Researcher: The target is a HEPN domain-containing protein from a Verrucomicrobiota bacterium: MDDTKRQWVRSWLVKAESDLRSARALAGLAEPAKDTAVYHCQQAAEKALKGYLAFRDQPLARTHDLERLLELATELESAFAPLEVQADTLNPYATAFRYPDTLGVHFPSDLEVATAIEHAQTICDFVLDRLPAEARP

The starting antibody Fv, with heavy (HC) and light (LC) chains each numbered sequentially, is: VH: QVQLQQPGAELVKPGASVKLSCKASGYTFTNNDMNWVKQRPGQGLEWIGNINTFSGYTNYNEKFKRKATLTVDTSSSTAYMQLSSLTSDDSAVYYCVRLVFLEKGEAYWGQGTLVTVSA VL: DIVMTQAAPSVSVTPGESVSISCRSSKSVVTSRGDKRLYWFLQRPGQSPQLLIYRGSNRASGVPDRFSGSGSGTAFTLRISRVEAEDVGVYYCLQGRLLPYTFGAGTKLELK

Computed backbone of the complex, before any changes:
């Protein structure tokens, strides 16, 4: 794997870990920013999957849809298929907070934030296990 | 043109092991899992397991977990399945199968290797 | 494991007429986004299986339009219109949603 590709793949995972760190910090505030926390959980999963696809020499998918990204990864490696549970949890959070108005979007509960963090961590860990050490943060 | 080349037949004795090969050509070998499927004479199809040809990670049907071992050699674009402790129940045709289920749905099967276990 | 059931072990059809083959799963093989992880294969005598239908209803390349797939959830149907002699063989459904992948037991198509 050339140095440019290694740095590109690593940068996706660095940003995914940054999103997870942000989600945990926001959830841990005295007054938690729950909507922002779950947004970062979705972003972490999205960036982890895009990092995996970059590692596998796939074109950058122009989507925020975790199910589509997971479908592409599953075609390369069928073991990704069970992550649809985690992707389904997180996928709505991609669009819920694009604008200040959250019409029709239910505000996340403490349990939903905890689940989002757990599911985002699961996707990130799964991707990291499939990367060589040199491409990990 | 995608091809999966398998030997036509293997005759083996009970209790022995056999290593079946599947040589791939016409595509990037590491882009998809390689699947293995068993078919006993006059019977249906059973998925044995698959191996990710890029990473070497394996997934097995629990029924075959103690019977089959999947490996790959990426330098020769060849997938292997070793069957151990052979019995007459292992007499079957064994296929390697590349499944590509995205927008243009494709499946590429080898010709199959007939394994015959006989005393 | 998802159990795939093809209730009819065989069907007989007069050449030129139509036949339907059923497949049922013990759990849904449709993702939350509606992607149907259900596939149909034909194995002609002495040959390897051939993909006919992917994702429930899409014909694989080179498959005649007289083959069509339908269904959702846990119940799927393969329809073959204007049956020809080369359609003789065993038809298998496969679920590809969850590992282990699982096949139905097969339905043999015979000509009357």
């Amino acid at each position: 794997m050339d140095d440019t590709k290694r740095q590109w793949v690593r940068s996706w995972l660095v940003k995914a870990e940054s999103d997870l760190r942000s989600a945990r910090a926001l959830a841990g505030l005295a007054e938690p920013a729950k909507d922002t926390a779950v947004y970062h959980c979705q972003q972490a999963a999205e960036k982890a999957l895009k990092g995996y696809l970059a590692f596998r020499d796939q074109p950058l998918a122009r989507t925020h849809d975790l199910e589509r990204l997971l479908e592409l990864a599953t075609e390369l490696e069928s073991a990704f298929a069970p992550l649809e549970v985690q992707a389904d949890t997180l996928n709505p959070y991609a669009t819920a907070f694009r604008y200040p108005d959250t019409l029709g979007v239910h505000f996340p509960s403490d349990l939903e934030v905890a689940t989002a963090i757990e599911h985002a961590q699961t996707i990130c860990d799964f991707v990291l296990d499939r990367l060589p050490a040199e491409a990990r943060p | 043109q995608v091809q999966l080349q398998q030997p036509g037949a293997e005759l083996v004795k009970p209790g022995a092991s056999v290593k079946l090969s599947c040589k791939a050509s016409g595509y990037t070998f590491t882009n998809n899992d390689m699947n293995w499927v068993k078919q006993r004479p006059g019977q249906g199809l059973e998925w044995i397991g698959n191996i990710n040809t890029f990473s070497g990670y394996t997934n097995y049907n629990e029924k075959f977990k103690r019977k089959a071992t999947l490996t790959v050699d990426t330098s020769s674009s060849t997938a292997y399945m070793q069957l151990s402790s052979l019995t007459s129940d292992d007499s079957a045709v064994y296929y390697c199968v590349r499944l590509v289920f995205l927008e243009k749905g494709e499946a590429y099967w080898g010709q199959g290797t007939l394994v015959t276990v006989s005393a | 494991d998802i159990v795939m059931t093809q209730a009819a072990p065989s069907v007989s059809v007069t050449p030129g007429e139509s036949v339907s083959i059923s497949c049922r799963s013990s759990k849904s093989v449709v993702t939350s986004r509606g992607d149907k992880r259900l596939y149909w294969f034909l194995q002609r005598p002495g040959q390897s299986p051939q993909l006919l239908i992917y994702r429930g209803s899409n014909r694989a390349s080179g498959v005649p339009d007289r083959f069509s797939g339908s269904g959702s959830g846990t119940a799927f149907t393969l329809r073959i219109s204007r049956v020809e002699a080369e359609d003789v063989g065993v038809y298998y459904c496969l679920q590809g949603r969850l590992l282990p992948y699982t096949f139905g037991a097969g339905t043999k198509l015979e000509l009357k």

Where is the site?

Modeller: On a largely helical, acidic surface running from target Asp65 to Asp88, with Phe55, Arg56 and Arg130 alongside. Every structure and outcome here is computed, with no lab measurement behind it.

Researcher: Which way does affinity shift with asparagine in place of HC Asp33 and isoleucine in place of LC Leu99?

Modeller: Sharply downward, by prediction. In CDR-H1, Asp33 lies against target Glu77 and hydrogen-bonds to Ser78's backbone and side chain, while Leu99 in CDR-L3 only grazes Ser78. Asparagine may be a poorer acceptor there, but the mutant has no reliable placement to inspect.

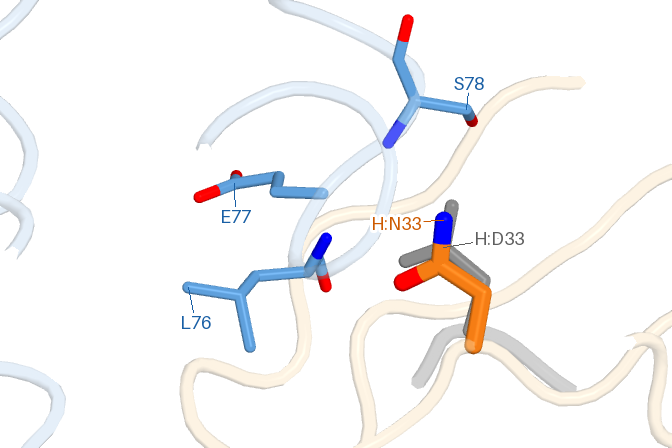
Asparagine in place of HC Asp33, overlaid on the earlier pose near target Glu77 and Ser78, with the old side chain gray, the new orange and target residues blue. In every panel, a dashed line is a polar contact in that particular model; the description keeps to bonds found in a majority of the models.

Researcher: Is serine in place of HC Phe54, with valine in place of HC Leu99, better or worse than the running best?

Modeller: Far worse, the prediction says. Phe54 in CDR-H2 rests against target Phe55 and Arg56, whereas Leu99 in CDR-H3 hardly reaches Glu75. No convincing complex emerges, possibly because serine is too small and polar to cover that patch.

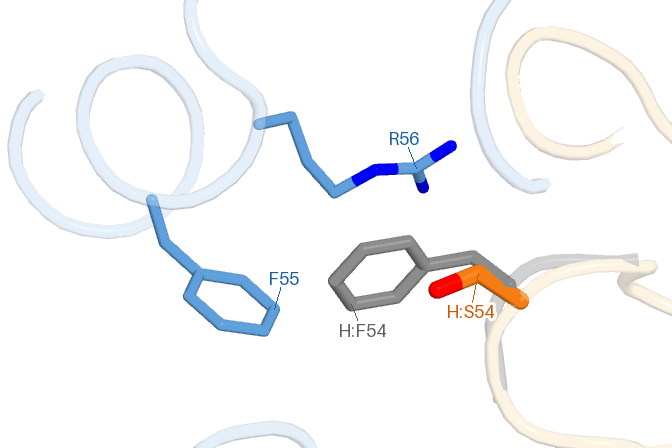
Serine in place of HC Phe54, beside target Phe55 and Arg56.

Researcher: What do aspartate in place of HC Thr30 and leucine in place of HC Asp33 do to affinity?

Modeller: They lower predicted affinity greatly, leaving the binding mode uncertain. Thr30 in CDR-H1 bonds to target Arg56 through its backbone, which aspartate could also offer. Leucine cannot reproduce Asp33's side-chain hydrogen bonding to Ser78, making it the likelier culprit.

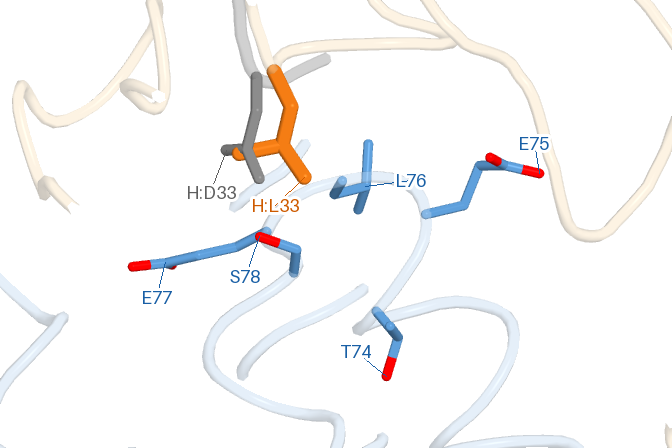
Leucine in place of HC Asp33, overlaid on the earlier pose near target Glu77 and Ser78.

Researcher: Predict the direction for leucine in place of LC Arg33 and isoleucine in place of LC Leu99.

Modeller: Downward; affinity likely drops steeply, and no dependable pose remains. Leucine cannot make the salt bridge between Arg33, in CDR-L1, and target Glu67. However, Ile99 also appears in the first mutant and could contribute to both losses.

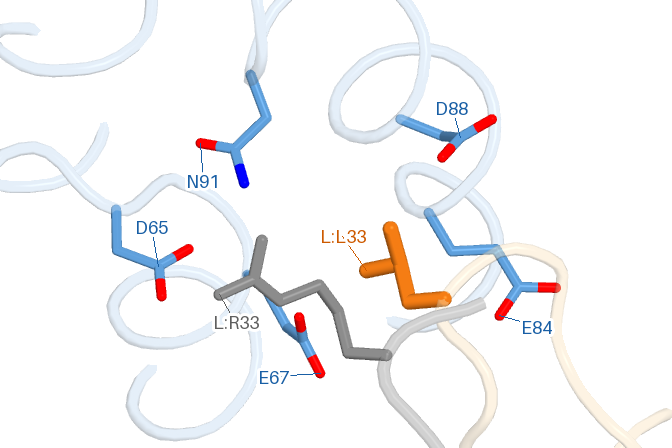
Leucine in place of LC Arg33, near target Asp65, Glu67 and Glu84.

Researcher: Should I expect better or worse binding with serine in place of HC Thr53 and valine in place of LC Gly96?

Modeller: Better; predicted binding improves, and this mutant becomes the running best. Neither position, in CDR-H2 and CDR-L3 respectively, touches the target steadily before or after. Elsewhere, HC Ser55 gains a hydrogen bond to target Glu77, and LC Ser32 gains packing against Glu67 and a backbone bond to Glu84. Salt bridges from LC Arg33 to Glu67 and LC Arg55 to Glu71 disappear. The loops may settle differently, but direct contacts don't explain the gain.

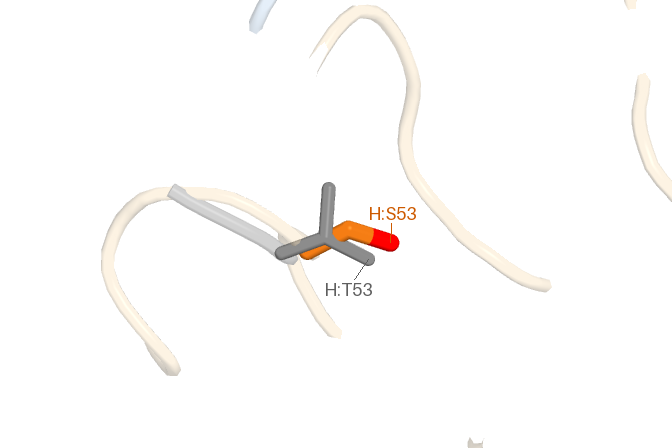
Serine in place of HC Thr53, with no target residue close enough to draw.

Researcher: What happens with threonine in place of HC Ser55 and tryptophan in place of HC Val100?

Modeller: Predicted affinity falls. In CDR-H2, threonine keeps the bond to target Glu77 and adds packing. In CDR-H3, tryptophan presses against Glu75, which valine only brushes. HC Leu102 loses contact with Glu71, so the added bulk may displace a neighbour.

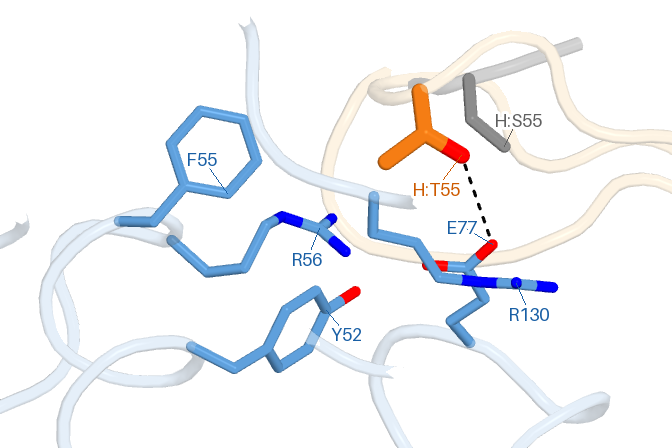
Threonine in place of HC Ser55, near target Glu77 and Arg130.

Researcher: Which direction for arginine in place of HC Phe54 and histidine in place of HC Tyr57?

Modeller: A large predicted drop. Arginine still lies against target Phe55 and Arg56, but brings positive charge near Lys5 and Arg56, suggesting repulsion. Histidine keeps Tyr57's CDR-H2 contact with Arg130. LC Ser32 also loses its Glu67 contact and a bond to Glu84.

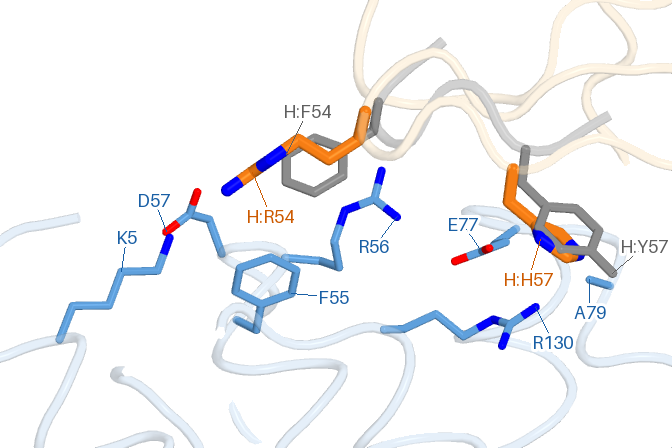
Arginine in place of HC Phe54 and histidine in place of HC Tyr57, near target Lys5, Phe55, Arg56 and Arg130.

Researcher: Does tyrosine in place of HC Ser55, with histidine in place of LC Arg97, bind better or worse?

Modeller: Much worse, as modelled. Tyrosine trades the Glu77 hydrogen bond for packing against target Glu77 and Arg130 and a bond to Arg130's backbone, while HC Asn52 and Tyr57 lose their packing there. In CDR-L3, Arg97's salt bridge to Glu84 dwindles to a glancing contact with the shorter, mostly neutral histidine. Either crowding or lost charge could be responsible.

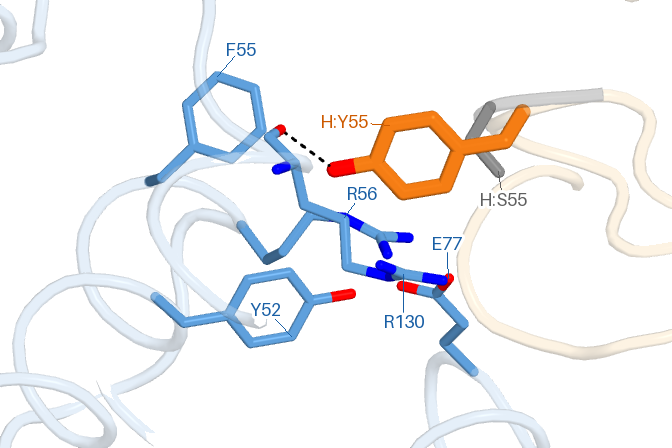
Tyrosine in place of HC Ser55, near target Glu77 and Arg130.

Researcher: What do methionine in place of HC Asp33 and valine in place of HC Leu102 do?

Modeller: They cut predicted affinity severely, with no trustworthy pose. Methionine lacks the carboxylate that engages target Ser78, and valine has less reach than Leu102, which covers Glu71, Leu72 and Glu75 from CDR-H3. Three Asp33 replacements now accompany large losses, though each has a companion substitution.

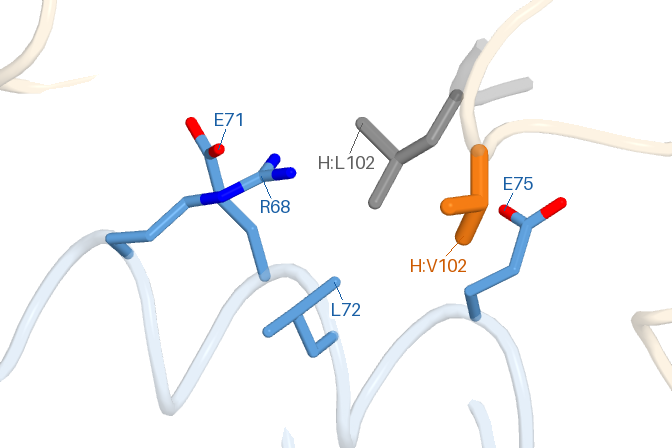
Valine in place of HC Leu102, overlaid on the earlier pose near target Glu71, Leu72 and Glu75.

Researcher: Predict the shift for aspartate in place of HC Leu102 and asparagine in place of LC Asp35.

Modeller: Neither direction; affinity is likely unchanged, and the running best stays. Asp102 loses leucine's packing but keeps the backbone bond to target Glu75. In CDR-L1, Asn35 removes a negative charge beside Glu71, which it scarcely touches. The effects may cancel, or both may be small.

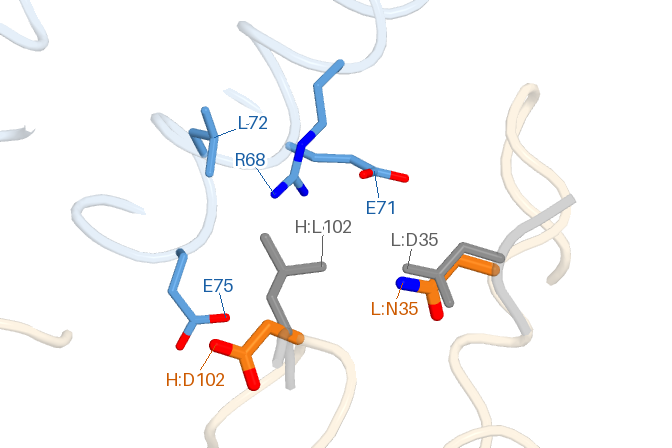
Aspartate in place of HC Leu102 and asparagine in place of LC Asp35, near target Glu71, Leu72 and Glu75.

Researcher: Is leucine in place of both HC Phe54 and HC Phe101 better or worse?

Modeller: Neither; predicted binding is about the same, so they aren't carried forward. Leu54 still covers target Phe55 and Arg56, suggesting a sizeable hydrophobic group suffices. Leu101 in CDR-H3 preserves the backbone bond to Glu75, which needs no ring.

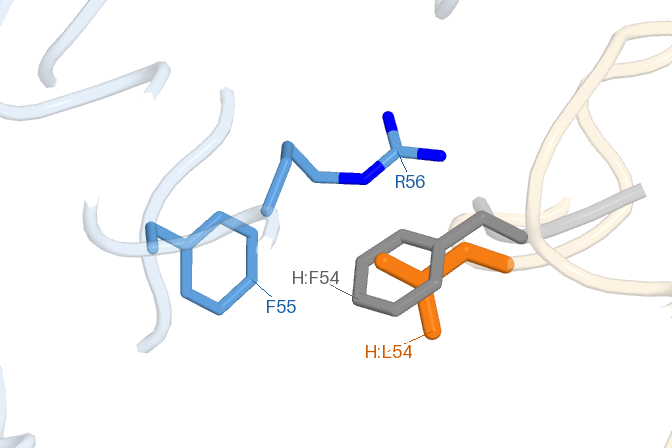
Leucine in place of HC Phe54, beside target Phe55 and Arg56.

Researcher: What do asparagine in place of HC Tyr57 and asparagine in place of LC Asp35 do?

Modeller: They raise predicted affinity, making this the running best. Asn57 exchanges packing against target Arg130 for a hydrogen bond to Glu77, whose carboxylate suits an amide donor. Asn35 again removes like charge near Glu71. Both plausibly help, though neither is isolated, and the gain comes despite HC Ser55 losing its Glu77 bond and HC Leu102 its Glu75 bond.

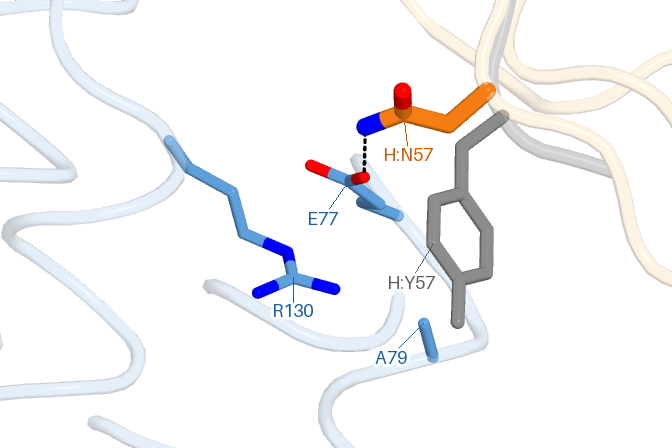
Asparagine in place of HC Tyr57, near target Glu77 and Arg130.

Researcher: Which way with isoleucine in place of HC Phe101 and phenylalanine in place of LC Tyr101?

Modeller: Downward; affinity likely drops. Isoleucine retains the backbone bond to target Glu75 but loses the ring's packing there, although HC Asn32 and Leu102 gain bonds to Glu75. Either CDR-L3 ring merely skims Ser78. Since leucine is tolerated at HC 101 in an earlier mutant, isoleucine's branching near the backbone, or the missing LC hydroxyl, may matter.

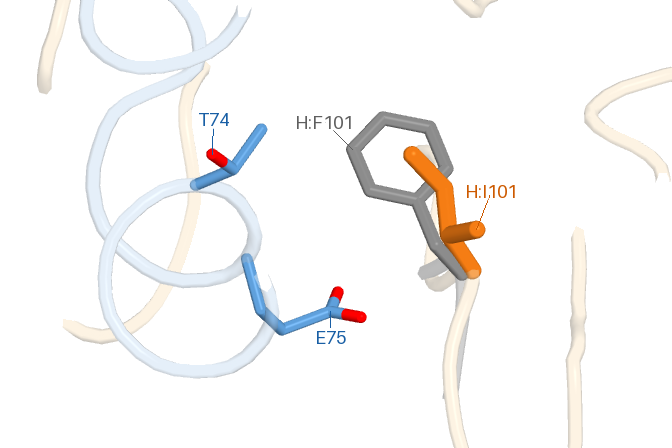
Isoleucine in place of HC Phe101, near target Thr74 and Glu75.

Researcher: Better or worse with lysine in place of LC Arg33 and tyrosine in place of LC Arg37?

Modeller: Predicted binding is far worse. Arg33 now forms salt bridges with target Asp65 and Glu71 and lies along Glu67, Arg68 and Glu71. Lysine keeps only the Glu67 packing, suggesting arginine's broad guanidinium matters beyond its charge. Position 37 in CDR-L1 stays peripheral, but tyrosine removes a positive charge near Glu71.

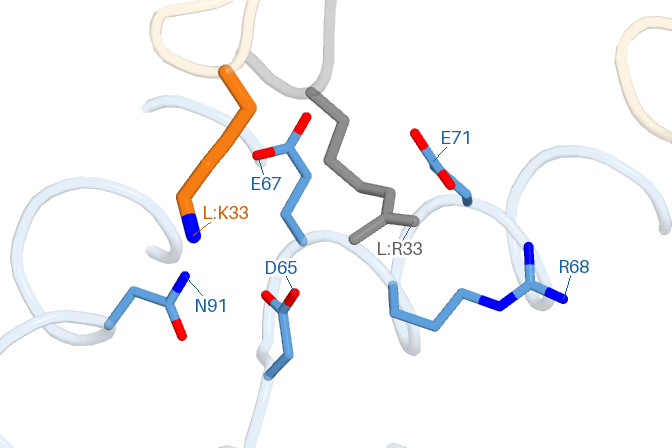
Lysine in place of LC Arg33, near target Asp65, Glu67, Arg68 and Glu71.

Researcher: Which design is best overall?

Modeller: The one carrying HC Ser53, HC Asn57, LC Asn35 and LC Val96. It has a confidently modelled interface and is predicted to bind far better than the start: VH: QVQLQQPGAELVKPGASVKLSCKASGYTFTNNDMNWVKQRPGQGLEWIGNINSFSGNTNYNEKFKRKATLTVDTSSSTAYMQLSSLTSDDSAVYYCVRLVFLEKGEAYWGQGTLVTVSA VL: DIVMTQAAPSVSVTPGESVSISCRSSKSVVTSRGNKRLYWFLQRPGQSPQLLIYRGSNRASGVPDRFSGSGSGTAFTLRISRVEAEDVGVYYCLQVRLLPYTFGAGTKLELK

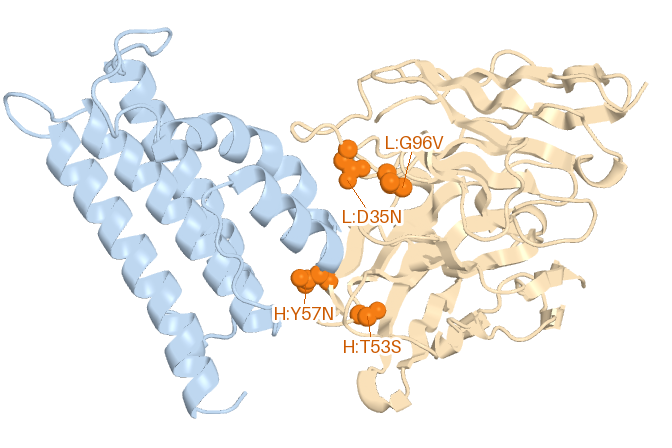
The final complex, with the target pale blue, the binder pale orange and side chains differing from the start as orange spheres.

Researcher: What does this target want from a binder?

Modeller: With the caution that every substitution comes paired, the predictions favor aspartate at HC 33 for target Ser78, phenylalanine or leucine at HC 54 for Phe55 and Arg56, and asparagine at HC 57 for Glu77. HC Phe101 supplies a backbone bond and packing at Glu75. The acidic surface suits arginine at LC 33 and LC 97, and a neutral residue at LC 35. The predictions disfavor replacing those arginines or HC Asp33, putting positive charge or a tiny polar group at HC 54, and adding bulk at HC 55 or HC 100.